Side-chain substitutions in a minibinder against Protogenin

The starting design is an 82-residue helical minibinder that rests its third and fourth helices against a fibronectin type-III domain of Protogenin. Every structure and effect described here is predicted, and none is measured.

Target sequence: PLRPPEISLTSRSPTDILISWLPIPAKYRRGQVVLYRLSFRLSTENSIQVLELPGTTHEYLLEGLKPDSVYLVRITAATRVGLGESSVWTSHRTPKA

Starting design: SAEEEAIRLFYKLQLRHAEKLGGEAAKRFRDIWENNPEVRSILERYALYLKEEGVTEKELSEYAKYFLKFAFAKAERIAQNQ

Co-folded model of the target and the binder:
């Protein structure tokens, strides 16, 4: 099965999180990544927001976030045969304003 | 061994890309490899994974910039947590 992506979370400002991950080369036959699913939520809320990103993506900047707040983030690669294993949920606290 | 050679190639391609960006980037990547065992371990495991999946040297070279960007981002995250 497709290896879960390794991710890293950083903030460039109190209202953003830059998510970076190790991309999987696109010509990988069995598991060619067609998209990444980025899921996130505030730790205090149950509502999960989901974005689908092109399979060629290696980082993404989440903007418009609450300062001084803990977000949980996870990413999943998808191939034509389906979703692979998700990364673990990773927590990140945005800086204070 | 074949594993050591795969890791060495992976390192070399990232360092070569960092050198194209400039001496400061190259120095930063070497420092990460030497002094950040968490990032190094992730990269070494990934090098072996890609070798087992049959990823070619050409593909590794094409993607080296993305691997390098991850290394920098992860090292910065670890530093922020300390």
């Amino acid at each position: 099965p497709l290896r879960p992506p390794e991710i890293s979370l950083t903030s460039r400002s109190p209202t953003d999180i830059l998510i970076s991950w190790l991309p999987i080369p696109a010509k990988y036959r069995r598991g060619q990544v067609v998209l990444y699913r980025l899921s996130f939520r505030l730790s205090t809320e149950n509502s999960i927001q989901v974005l689908e990103l092109p399979g060629t993506t290696h980082e993404y900047l989440l903007e418009g976030l609450k300062p001084d707040s803990v977000y949980l983030v996870r990413i999943t690669a998808a191939t034509r045969v389906g979703l692979g294993e998700s990364s673990v949920w990773t927590s990140h606290r945005t800086p204070k304003a | 061994s074949a594993e050591e050679e795969a890791i060495r190639l992976f390192y070399k391609l990232q360092l070569r890309h960092a050198e194209k960006l400039g001496g400061e980037a190259a120095k930063r990547f070497r420092d990460i490899w030497e002094n950040n065992p968490e990032v190094r371990s992730i990269l070494e495991r990934y090098a072996l994974y890609l070798k087992e999946e049959g990823v070619t040297e050409k593909e590794l070279s094409e993607y080296a910039k993305y691997f390098l960007k991850f290394a920098f981002a992860k090292a910065e995250r670890i530093a922020q947590n300390q």

The binder's helix 3 lies along the target's loops, with its Tyr46 against target Leu22 and hydrogen-bonded to the backbone of target Pro23. On helix 4, binder Tyr63, Tyr66 and Phe67 gather around the same proline, while binder Phe70 spans target residues 6 to 8 and 20 to 22. Farther along, binder Arg77 reaches the strands carrying target Leu9 and His92. Each mutant is compared with the parent, meaning the best design so far, and all substitutions are in the binder.

Q: Is Glu59Arg likely to harm binding?

A: Yes, it is predicted to be harmful. Binder Glu59, on helix 4, forms a salt bridge with target Lys27. Arginine would put like charges together, a plausible cause, though the mutant cannot be placed reliably on the target.

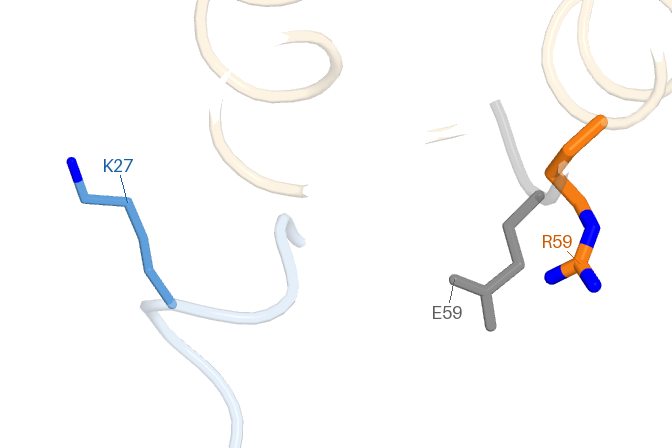
Glu59Arg beside target Lys27, with the old side chain in gray, the new one in orange and the target in blue. Throughout, dashed lines are the polar contacts of just the one model drawn; only those that persist from model to model count as bonds in the text.

Q: How would you describe the impact of Lys58Glu on binding?

A: Negligible, by prediction, so the parent stays. Neither side chain makes lasting contact with the target from this helix 4 position, which probably explains why reversing the charge matters so little.

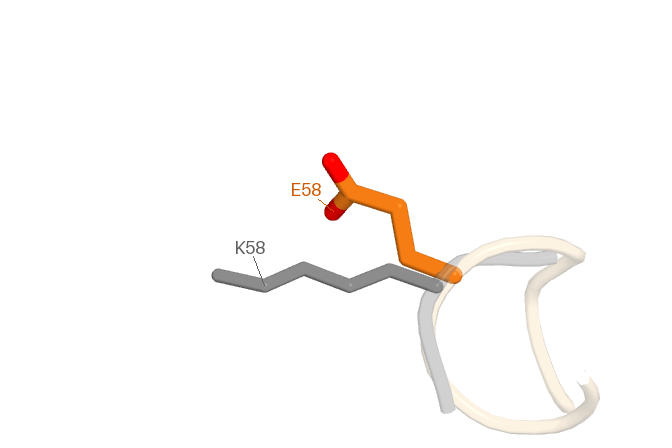
Lys58Glu, with no target residue near enough to draw.

Q: Would dropping Tyr66Lys/Lys69Asn/Gln80Ala from the panel mean missing a better binder?

A: No, predicted binding declines sharply. In the parent's helix 4, Tyr66 lies against target Pro23 and His58, Lys69 pairs with target Glu59, and Gln80 grazes target Thr10 and Ser11. Losing a ring and a salt bridge could both hurt, but the mutant's pose is uncertain and no single substitution can be blamed.

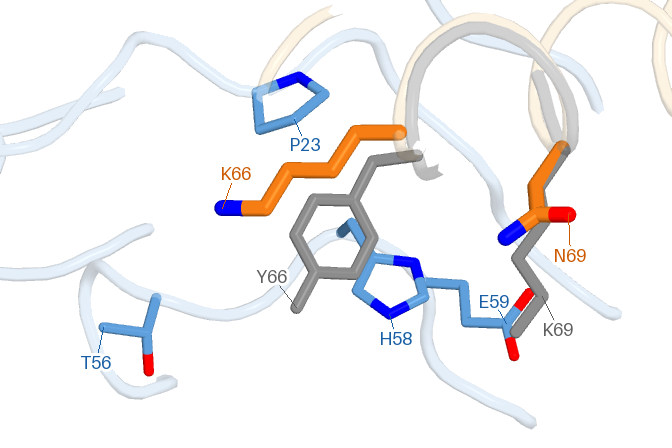
Tyr66Lys/Lys69Asn laid onto the parent's pose, near target Pro23, Thr56, His58 and Glu59.

Q: Is Tyr49Ala likely to be harmful?

A: Yes, weaker binding is expected. Binder Tyr49, on helix 3, leans against target Arg3. Alanine is presumably too short to replace the ring, although there is no dependable pose to confirm this.

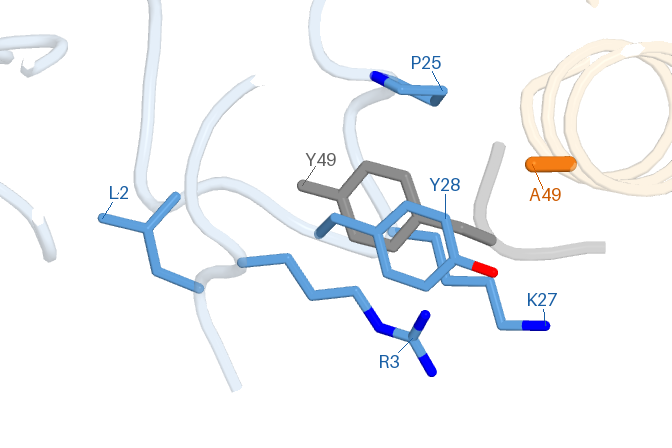
Tyr49Ala among target Leu2, Arg3, Pro25, Lys27 and Tyr28.

Q: What impact does Arg77Ser have?

A: A large positive one on predicted binding, and this mutant becomes the parent. The arginine hydrogen-bonds to target His92 and the backbones of target Leu9 and Ser91. Serine keeps only the bond to Leu9 and nestles against that residue. Meanwhile, binder Glu76 and Gln80 settle onto target Thr10, and binder Leu50 onto target Pro25. A small polar side chain seems to let the helix seat better, outweighing the lost bonds.

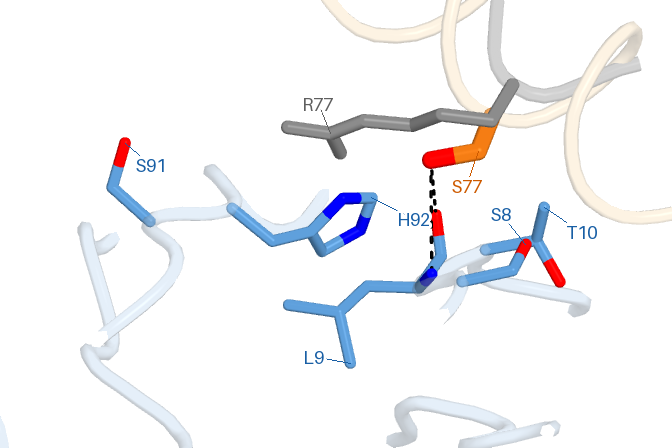
Arg77Ser with target Ser8, Leu9, Thr10, Ser91 and His92.

Q: If I drop Gln80Ala, do I miss a better binder?

A: No, modelled binding declines. Binder Gln80 now rests on target Thr10 and hydrogen-bonds to the backbone of target Ser11, and alanine does neither. The bond from binder Asn81 to target His92 also goes, suggesting that the glutamine steadies the end of helix 4.

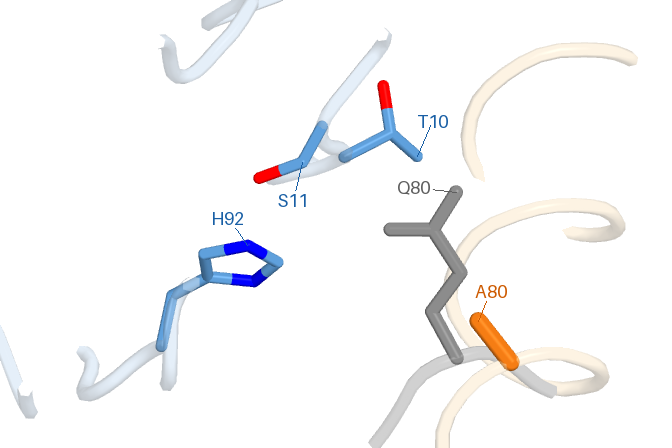
Gln80Ala near target Thr10, Ser11 and His92.

Q: Is Ala2Ser/Phe67Ala/Asn81Gln likely to harm binding?

A: No, it is predicted to help, and all three substitutions carry forward. Binder position 2, on helix 1, stays out of contact, while Ala67 gives up most of the phenylalanine's packing against target Leu22 and Pro23. Binder Gln81, a methylene longer than asparagine, keeps the hydrogen bond to target His92 and also reaches target Arg93, bonding to its backbone. That reach may help, but the gain can be assigned only to the set.

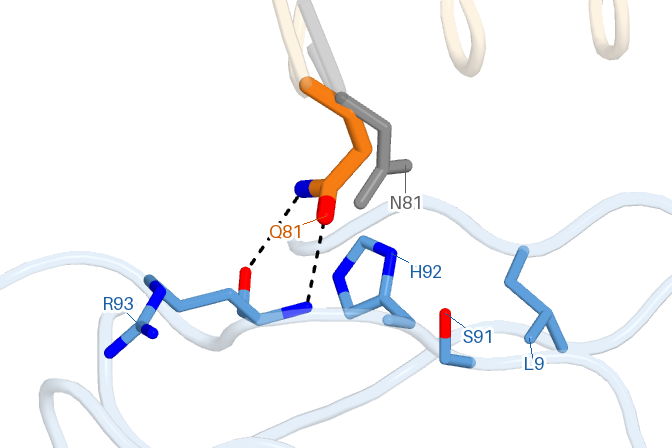
Asn81Gln with target Leu9, Ser91, His92 and Arg93.

Q: How would you describe the impact of Gln80Asn?

A: Negative, according to the prediction. Asparagine keeps the amide but loses the contacts with target Thr10 and Ser11, and binder Gln81 loses its hydrogen bonds to target His92 and Arg93. Taken with the alanine result, this suggests that the position needs a polar group with enough reach.

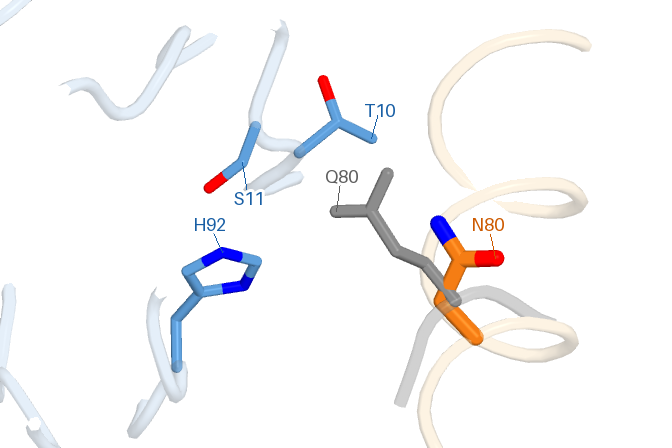
Gln80Asn near target Thr10, Ser11 and His92.

Q: Would leaving out Tyr46Ile/Tyr66Asn/Glu76Tyr cost me a better binder?

A: No, it is expected to bind far more weakly. Binder Ile46 still touches target Leu22 but has no hydroxyl for the backbone of target Pro23, which bonds to binder Tyr63 instead. Binder Asn66 loses the packing against target Pro23 and His58, while Tyr76 retains contact with target Thr10. The first two substitutions are the likelier causes, though neither is isolated here.

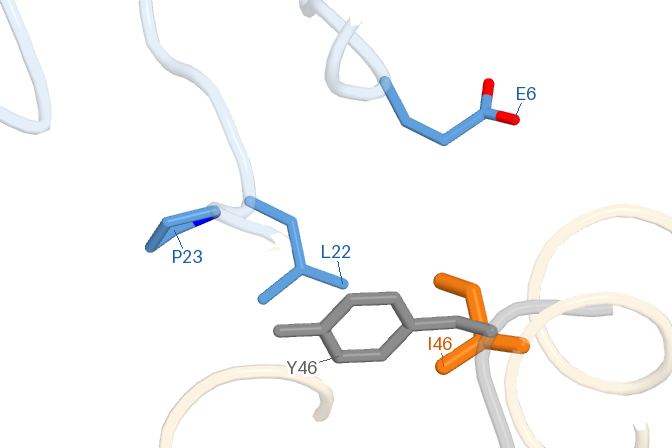
Tyr46Ile beside target Glu6, Leu22 and Pro23.

Q: Is Tyr49His/Glu53Met/Phe70Met likely to be harmful?

A: Yes, predicted binding falls steeply, and the pose shifts. Binder His49 keeps target Arg3 but trades target Pro25 for Glu6. Binder Met53 touches target Tyr28 and cannot form the glutamate's salt bridge with target Arg30. Binder Met70 meets only target Ser20, where the ring covered target Glu6, Ile7, Ser8, Trp21 and Leu22. A flexible chain may fill that broad patch poorly, but the three effects cannot be separated.

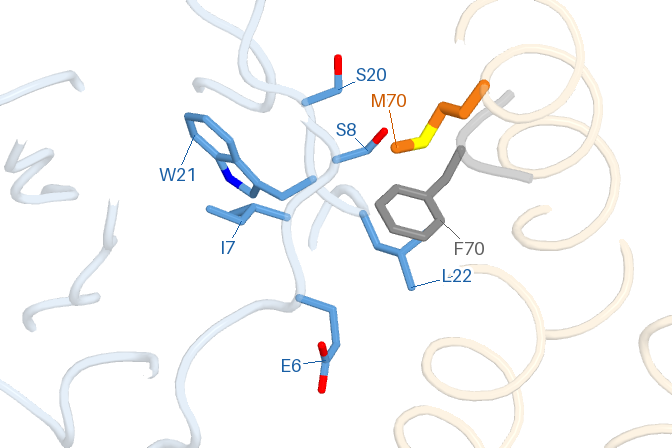
Phe70Met with target Glu6, Ile7, Ser8, Ser20, Trp21 and Leu22.

Q: What is the impact of Tyr46Val?

A: Strongly negative for modelled binding. Valine only brushes target Glu6 and Leu22, and its side chain cannot hydrogen-bond to target Pro23. Binder Tyr63 again takes up that backbone bond without rescuing the design. The tyrosine at 46 probably matters because it supplies a packing surface and a well-placed hydroxyl together.

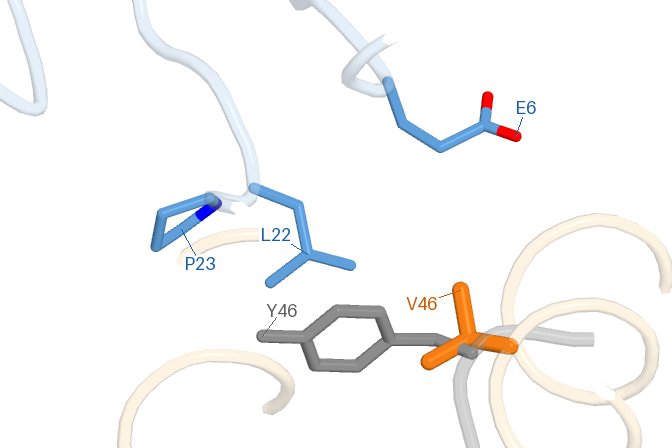
Tyr46Val beside target Glu6, Leu22 and Pro23.

Q: Would skipping Lys58Glu on the current parent mean missing a better binder?

A: No, it is predicted to bind about the same and is not kept. Neither residue engages the target, and binder Gln80 loses its packing against target Ser11 at no evident cost.

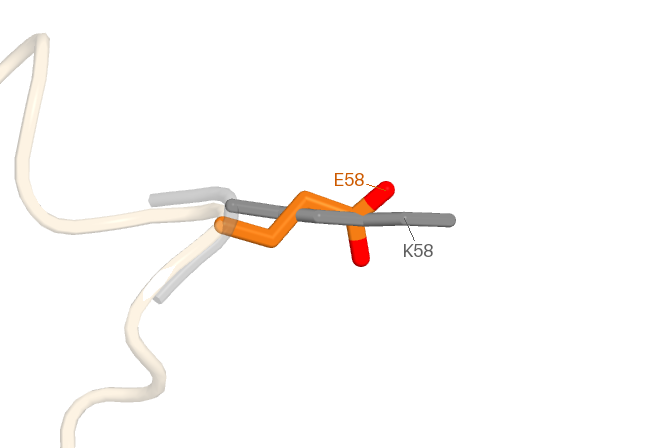
Lys58Glu, with no target residue within drawing distance.

Q: Is Lys69Asn/Ser77Arg/Gln80Ala likely to harm binding?

A: Yes, the predicted loss is large. Binder position 69 has no stable contact in this parent or the mutant. Binder Arg77 regains its bonds to target Ser91 and His92, while Ala80 lets go of target Thr10 and Ser11. The result agrees with the single substitutions at 77 and 80, and restoring the arginine's hydrogen bonds does not offset the damage.

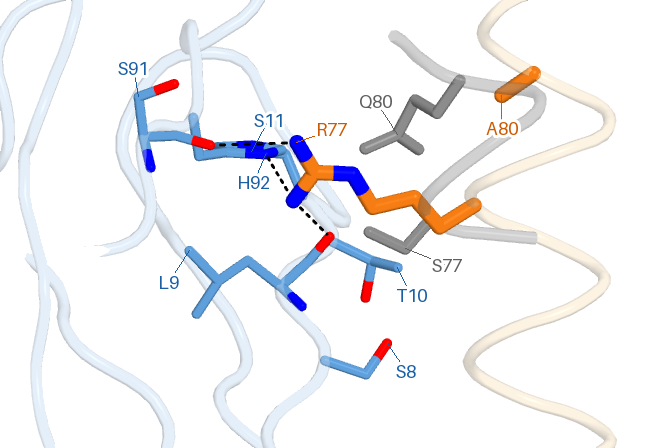
Ser77Arg/Gln80Ala with target Ser8, Leu9, Thr10, Ser11, Ser91 and His92.

Q: How would you describe the impact of Tyr66Ile?

A: Positive for predicted binding, making this the new parent. Isoleucine lies against target Pro23 and His58, just as tyrosine does. Elsewhere, binder Tyr49 gains contact with target Ile24, binder Phe70 with target Ser20, and binder Glu59 pairs with target Lys27. A compact hydrophobic side chain may cover the proline while letting its neighbors fit more closely.

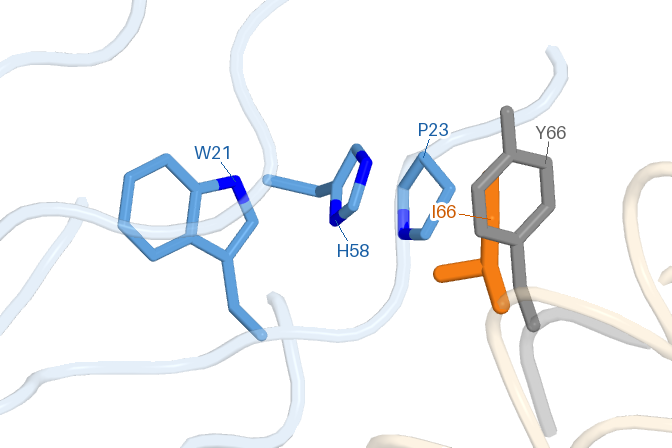
Tyr66Ile near target Trp21, Pro23 and His58.

Q: If I drop Tyr49Trp/Ser77Lys/Gln80Lys, do I lose a better binder?

A: No, computed binding declines. Binder Trp49 preserves the contacts with target Arg3, Ile24 and Pro25. Binder Lys77 bonds to target His92 in place of the Leu9 backbone, and Lys80 finds no steady partner. The backbone bond from binder Ala73 to target Ser8 also disappears, so the lysines may be unseating helix 4, though neither is tested alone.

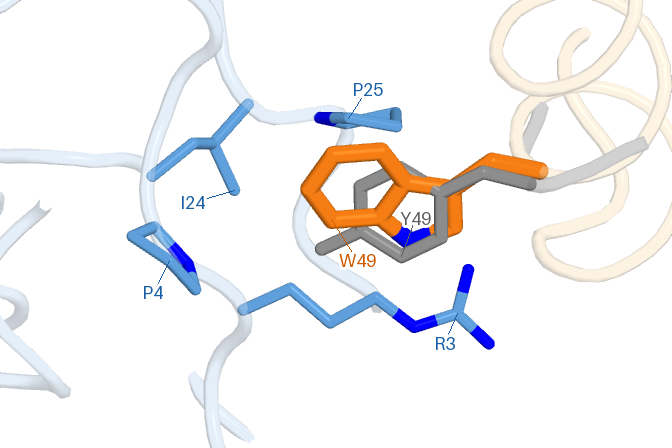
Tyr49Trp with target Arg3, Pro4, Ile24 and Pro25.

Q: Is Ser2Ala/Arg8Glu/Gln81Asn likely to be harmful?

A: No, it is predicted to be neutral, and the parent stays. Binder positions 2 and 8, on helix 1, make no lasting contact before or after. Binder Asn81 only skims target His92 and Arg93, losing the glutamine's hydrogen bonds. The contacts do not explain why this costs so little, which cautions against crediting Gln81 for the earlier gain.

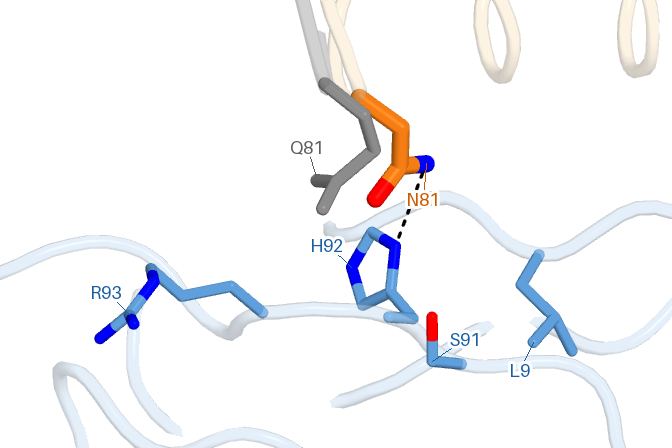
Gln81Asn with target Leu9, Ser91, His92 and Arg93.

Q: What impact does Glu53Ile have?

A: A negative one on expected binding. Isoleucine maintains this helix 3 position's contact with target Pro25 but forfeits its salt bridge, made with target Arg29 in this parent. The pairing of binder Glu52 with target Arg3 also breaks. An acid apparently suits this arginine-rich edge better than packing alone.

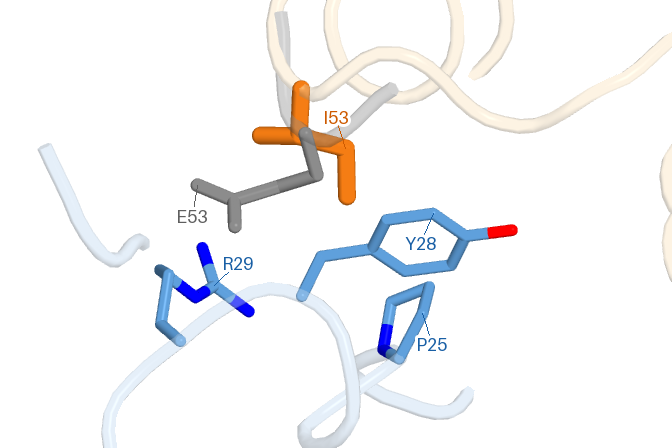
Glu53Ile near target Pro25, Tyr28 and Arg29.

Q: Would dropping Tyr46Pro mean missing a better binder?

A: No, predicted binding is far weaker. Proline scarcely reaches target Leu22 and loses both the packing and the hydrogen bond at target Pro23. Binder Tyr49 and Glu52 also release target Arg3. Proline may distort helix 3, but the valine result suggests that losing the tyrosine is damaging enough.

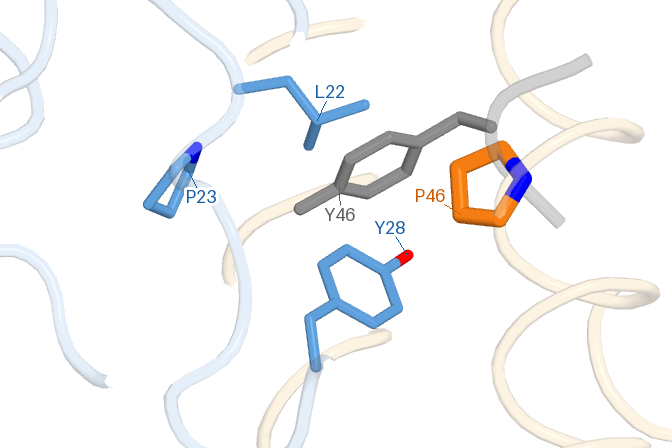
Tyr46Pro beside target Leu22, Pro23 and Tyr28.

The best design overall is the Tyr66Ile mutant, which carries Ala2Ser/Tyr66Ile/Phe67Ala/Arg77Ser/Asn81Gln relative to the start. It is predicted to bind far better than the starting design, with a confidently modelled interface.

Final design: SSEEEAIRLFYKLQLRHAEKLGGEAAKRFRDIWENNPEVRSILERYALYLKEEGVTEKELSEYAKIALKFAFAKAESIAQQQ

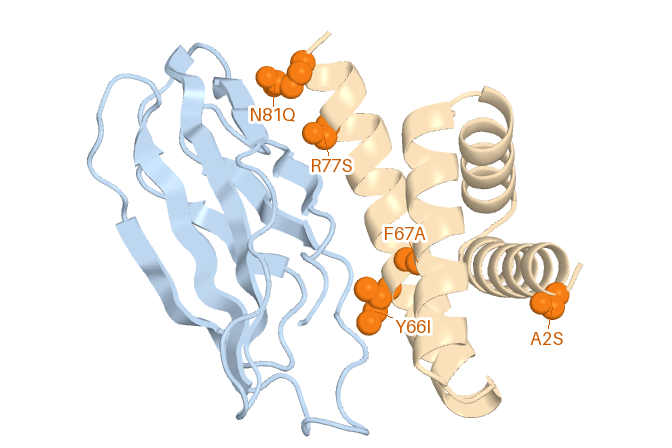
The final complex, with the target in pale blue, the binder in pale orange and side chains that differ from the start as orange spheres.

The predictions favor a binder that covers the target's Leu22 to Pro25 loop with aromatic and hydrophobic side chains. The clearest preference is tyrosine at binder position 46, which both packs and bonds to the target backbone. Isoleucine is favored over tyrosine at 66, and a large ring over alanine at 49. Binder Phe70 looks central, although it is changed only in combination. Along the target's strands, the favored pair is a small serine at 77 and a longer glutamine at 80, each bonding to backbone. Glutamates at 53 and 59 suit the target's basic loop from Lys27 to Arg30.

The predictions disfavor aliphatic residues or proline at 46, long basic side chains at 77, shorter ones at 80, and loss of the acid at 53 or 59. Lysine or asparagine at 66 also looks unfavorable, though only combined mutants support this. Binder position 58 tolerates either charge, and positions 2, 8 and 81 appear permissive for the residues tried.